Q: The target is GrpE from Eubacteriales, possibly a single domain of it, and the binder is a nanobody.

Target: MDIRGIWKIKELRMPTPEGEKVFTPDNIPDKEEFDDIARMMQCTTEFAEDGVLNTLLFVPEEMREQAKAQGAVIRDDGYAVVDSTKWKEENGKFYYDTKTEGEVFGEKIDPFAEISVTTDGYLVYGYGTILLERA

Starting design: QVQLVESGGGLVQAGGSLRLSCAASGYTHSIIIVGWFRQAPGKEREGVAAMYILDGSTLYADSVKGRFTISRDKGKNTVYLQMDSLKPEDTATYYCAAVILSPIPTGFDQWGQGTQVTVSS

How does the design sit?

A: Numbering is sequential along each chain, with no antibody scheme. CDR1 lies against target M14 and E33 to D36, while CDR2 meets target R13 to P15, F105 and Y127. CDR3 reaches from target M40 across strand residues D83 and Y96 to the Y125 to I130 stretch. All structures and binding outcomes here are computed, not measured.

Q: Is Y27V in CDR1 predicted to improve or worsen binding?

A: Neither; it performs on par, so the start remains the incumbent. Tyrosine rests against target E33, D35 and D36, whereas valine only grazes E33 and D36. The ring apparently adds little on this acidic patch.

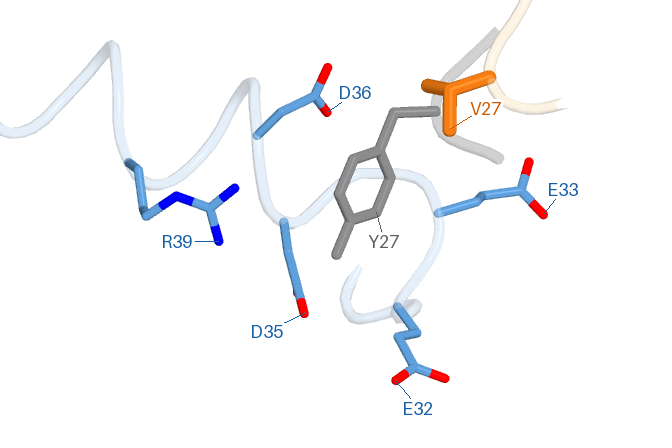
Y27V near target E33, D35 and D36, with the old side chain gray, the new one orange and target residues blue. In every panel, a dashed line is a polar contact in that particular model; the text counts only contacts that most of the models share.

Q: I104T/P105Q in CDR3: keep or toss?

A: Toss; predicted binding worsens. Binder I104 lies on target D83 to T85 and Y96, and P105 hydrogen-bonds to Y96 through its backbone. The mutant cannot be placed reliably, and neither edit can be blamed separately.

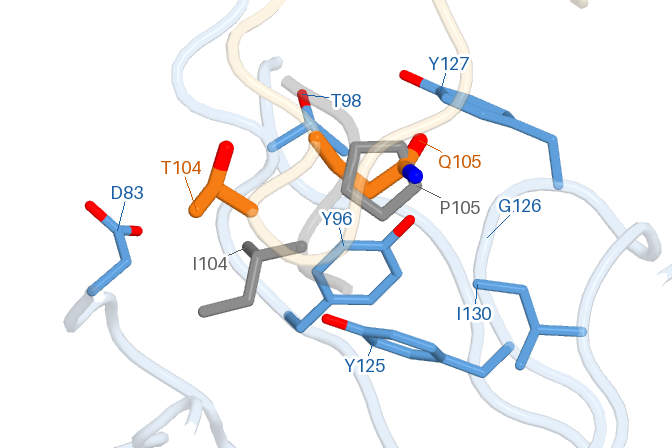
I104T/P105Q with target D83, Y96 and Y127.

Q: Should I expect A50Y/L54D in CDR2 to change binding?

A: Yes, for the worse. Binder A50 touches target F105, and L54 covers target R13 to P15 and E20. Added bulk or an acid near E20 could be responsible, but the mutant's placement is too uncertain to tell.

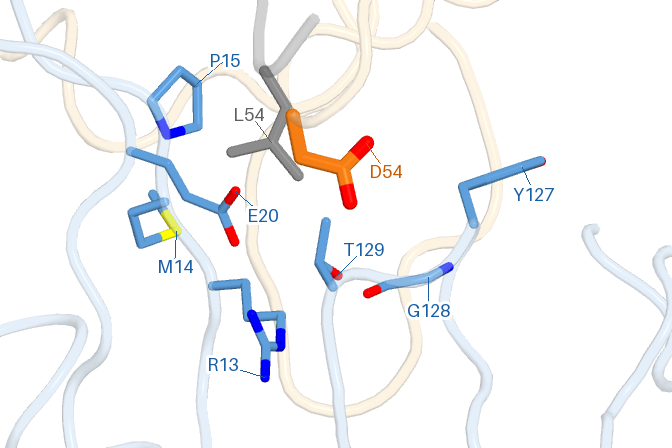
L54D, from A50Y/L54D, with target R13, P15 and E20.

Q: Is S30R/I53M, spanning CDR1 and CDR2, a predicted improvement or regression?

A: An improvement, and the new incumbent. Serine's hydrogen bond to target D36 gives way to an arginine salt bridge, while methionine rests on target P15 as isoleucine does. Binder H29 also gains contact with target M14 and I37. Charge pairing is a plausible cause, though the edits are not separated.

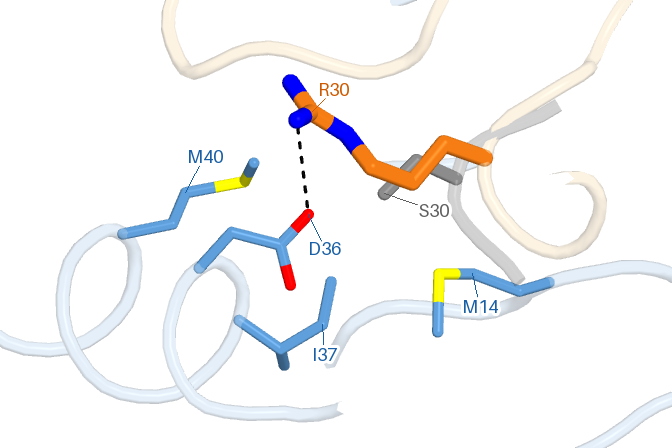
S30R, from S30R/I53M, with target D36 and I37.

Q: Keep or toss I104R in CDR3?

A: Either; predicted binding is about the same, and the incumbent stays. Arginine forms a salt bridge with target D83, but gives up isoleucine's packing on target L53 and T55 and approaches the positive target K99. These effects may cancel.

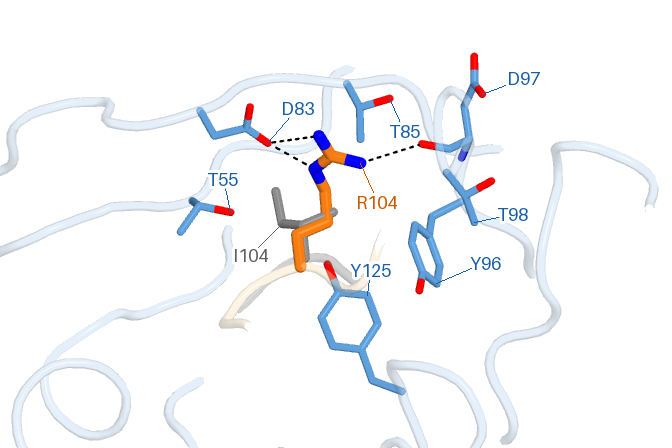
I104R with target T55, D83 and Y96.

Q: Should I expect L54R in CDR2 to leave binding intact?

A: No, it changes for the worse. Arginine gains a salt bridge to target E20 and a hydrogen bond to the target G128 backbone. However, it loses leucine's packing on target R13 to P15 and T129, and probably suffers repulsion from R13.

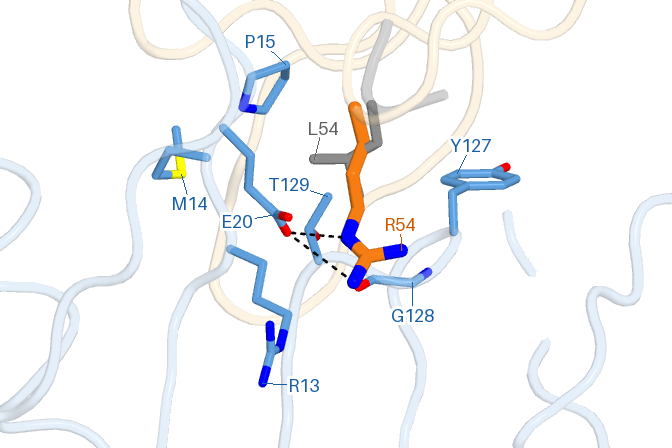
L54R with target R13, E20 and G128.

Q: Does H29S in CDR1 help or hurt predicted binding?

A: It helps, and becomes the incumbent. Histidine presses on target M14 and I37, while serine just brushes M14 and P15. Binder R30 now reaches target I37 and hydrogen-bonds to the target E33 backbone, so the smaller residue may give its neighbour room.

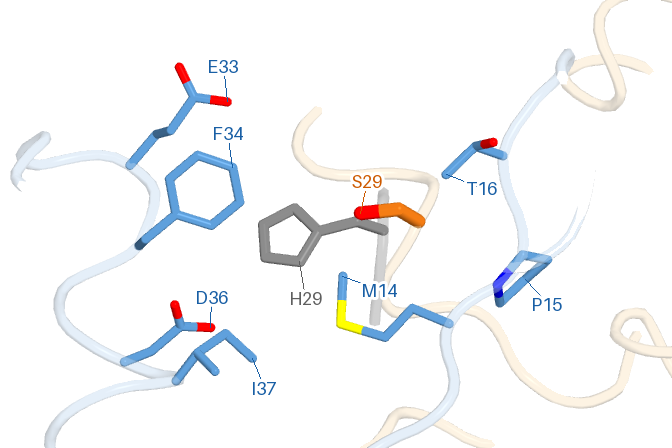
H29S with target M14, E33 and I37.

Q: P105Y in CDR3: keep or toss?

A: Toss; predicted binding falls sharply. Tyrosine retains proline's packing on target G126, Y127 and I130 and adds a hydrogen bond to target T129. But the backbone bond to target Y96 goes, and binder I104 and T106 lose contacts too, suggesting a disturbed loop.

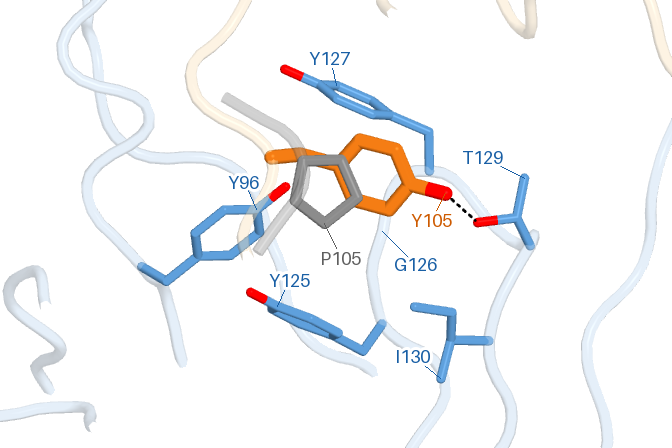
P105Y with target Y96, Y127 and T129.

Q: Should I expect L54K in CDR2 to alter binding?

A: Yes, for the worse. Lysine trades leucine's packing on target R13 to P15 and T129 for a salt bridge to target E20. As with arginine, the charge pair seems poor compensation for lost nonpolar surface.

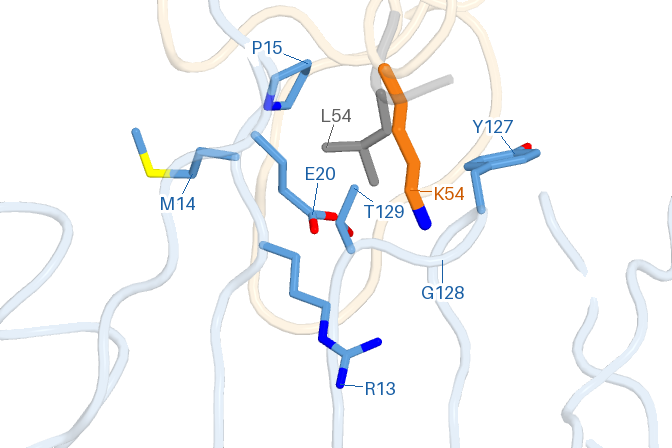
L54K with target R13, P15 and E20.

Q: Is S102Y in CDR3 a predicted gain or loss?

A: A large loss. Serine makes only glancing contact with target M40 and I130, and the mutant has no dependable placement. There may be no room for a ring, so light contact need not mean spare space.

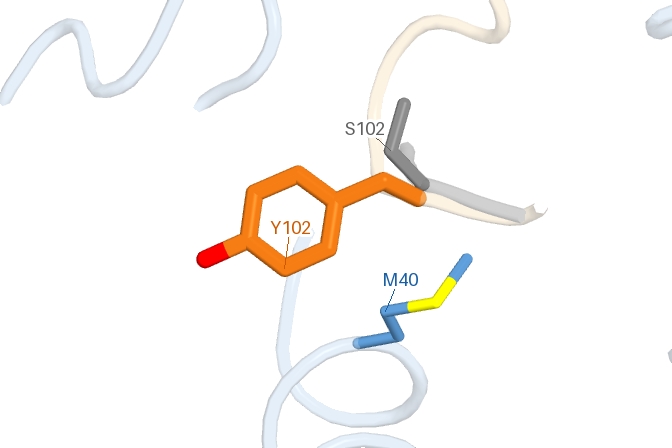
S102Y beside target M40.

Q: Keep or toss I32W in CDR1?

A: Toss; predicted binding is much worse. Isoleucine sits against target Y127 and T129. Tryptophan may be too big there, though the modelled complex is too uncertain to show it.

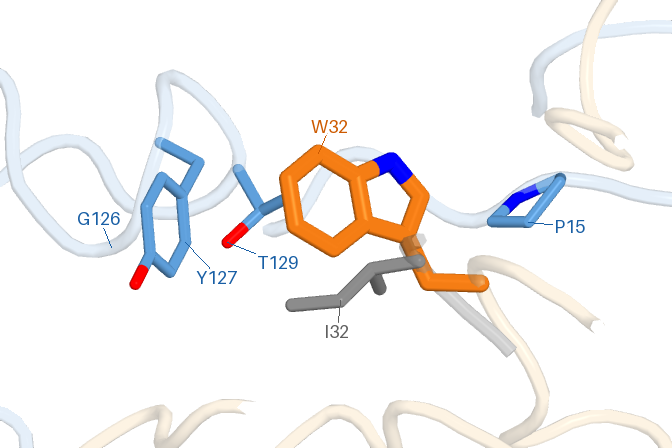
I32W with target Y127 and T129.

Q: Should I expect I104N in CDR3 to leave binding intact or change it?

A: Change it, for the better, making this the incumbent. Isoleucine's packing on target T55, D83 to T85 and Y96 is replaced by hydrogen bonds to target D83 and Y125. A compact amide seems to suit this partly polar site better than isoleucine or the long arginine. Framework residues E44 and R45 also gain contact with target E103.

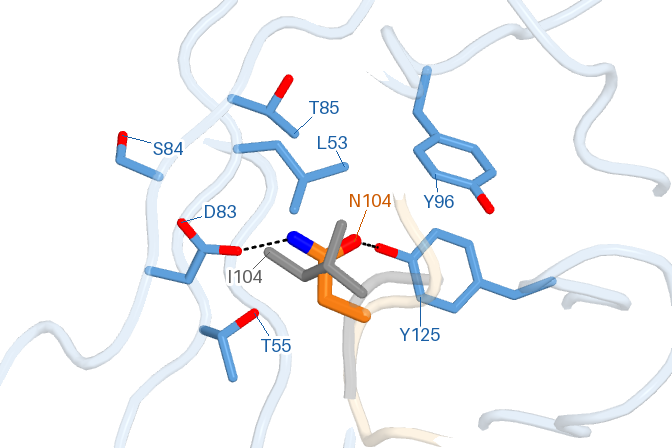
I104N with target D83 and Y125.

Q: Is L54A in CDR2 predicted to be an improvement or a regression?

A: A large regression. Leucine spans target R13, P15 and T129, while alanine scarcely reaches P15. No charge is introduced, so lost packing looks like the common thread at this position.

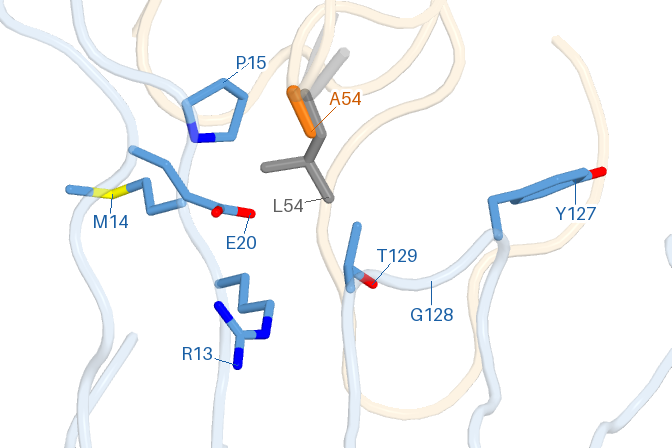
L54A with target R13, P15 and T129.

Q: P105S in CDR3: keep or toss?

A: Toss; predicted binding drops steeply. Serine preserves the backbone bond to target Y96 but shifts from target G126, Y127 and I130 toward Y125, and binder N104 loses its bond to Y125. Since both a larger and a smaller residue fare badly, proline's rigid ring probably shapes the loop.

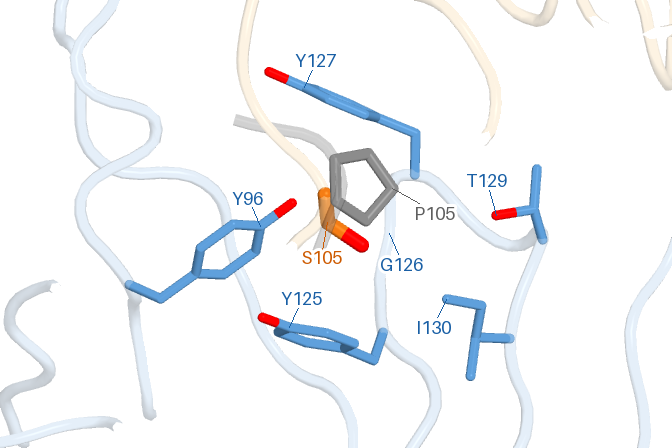
P105S with target Y96, Y125 and Y127.

Q: Should I expect I32Y in CDR1 to affect binding?

A: Yes, it becomes much worse. Tyrosine keeps isoleucine's contact with target T129 and adds target P15, but binder Y52 comes off target Y127, and framework D62 and S63 leave target F105. Taken with tryptophan, this suggests that an aromatic ring crowds the site.

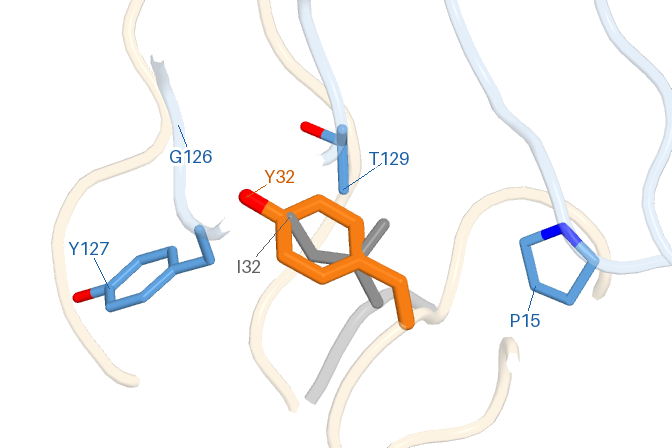
I32Y with target P15, Y127 and T129.

Q: Does R30P in CDR1 raise or lower predicted binding?

A: It lowers it greatly. Proline still touches target M14, but arginine's salt bridge to target D36, hydrogen bond to the E33 backbone and packing on I37 all vanish. That supports an anchoring role for arginine, although proline may also distort the loop.

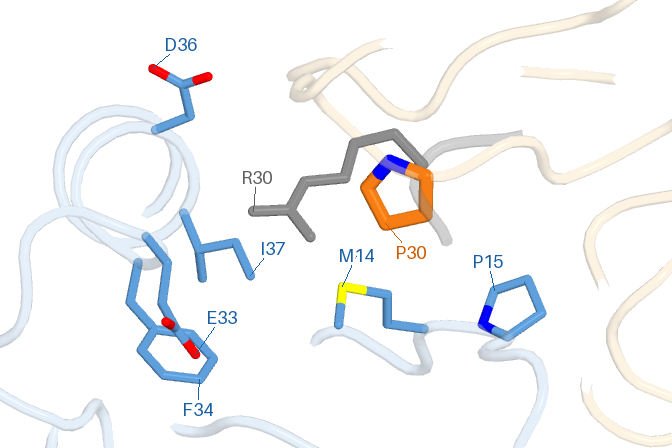
R30P with target E33, D36 and I37.

Q: Keep or toss S29I/I31L in CDR1?

A: Toss; predicted binding is far weaker. Binder position 29 still meets target M14, and 31 still skims target P15, so local contacts do not explain it. Farther away, binder E44 and R45 lose target E103. Neither edit can be singled out.

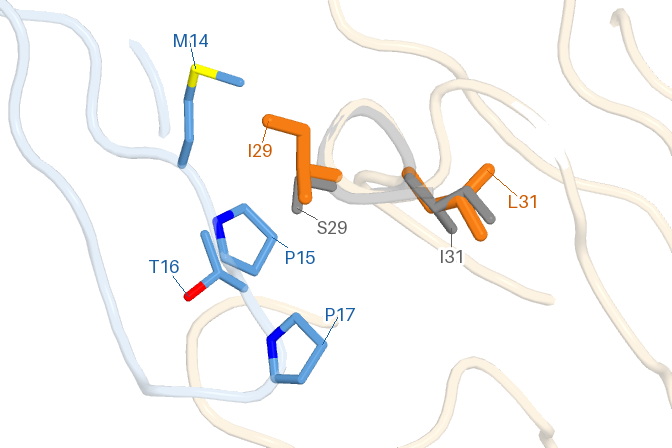
S29I/I31L with target M14 and P15.

Q: Should I expect V99P in CDR3 to preserve binding or change it?

A: Change it, much for the worse. Both residues lie against target Y127, though binder D62 and S63 lose target F105. Proline lacks a backbone NH and may strain the base of the loop, which the contacts cannot confirm.

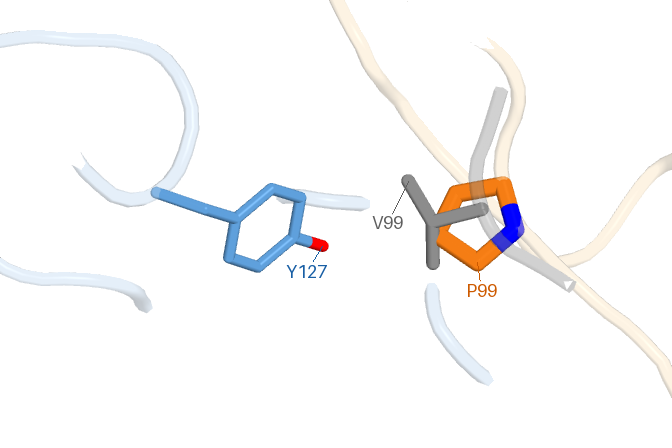
V99P beside target Y127.

Q: Which design comes out best overall?

A: The one carrying H29S/S30R/I53M/I104N. It is predicted to bind far better than the start, with moderate confidence in the modelled interface.

Final design: QVQLVESGGGLVQAGGSLRLSCAASGYTSRIIIVGWFRQAPGKEREGVAAMYMLDGSTLYADSVKGRFTISRDKGKNTVYLQMDSLKPEDTATYYCAAVILSPNPTGFDQWGQGTQVTVSS

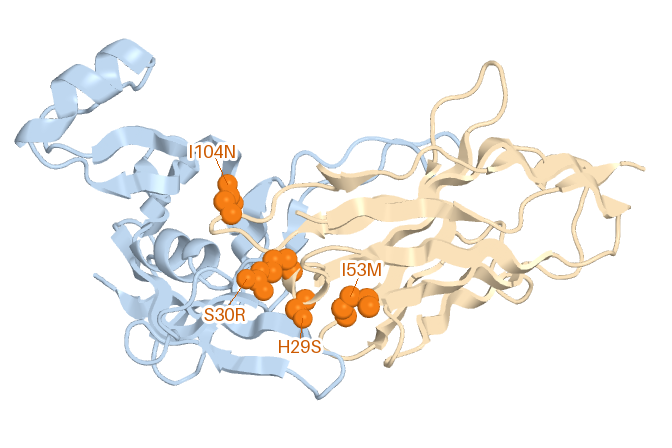
The final complex, with the target pale blue, the binder pale orange and side chains that differ from the start as orange spheres.

Q: What does this target want from a binder?

A: In CDR1, the predictions favor a small residue at 29 next to an arginine at 30 that pairs with target D36, and isoleucine at 32 against target T129. In CDR2, they favor leucine at 54, covering target R13, P15 and T129. In CDR3, they favor valine at 99 on target Y127, serine at 102, asparagine at 104 bonding to target D83 and Y125, and proline at 105 by target Y96 and Y127. Binder L101 and P103 add nonpolar contact around target M40, though neither is varied.

The predictions disfavor aromatic rings at binder 32, 102 and 105, new prolines at 30 and 99, and charged or tiny residues at 54. A new salt bridge brings no predicted gain where it costs existing packing.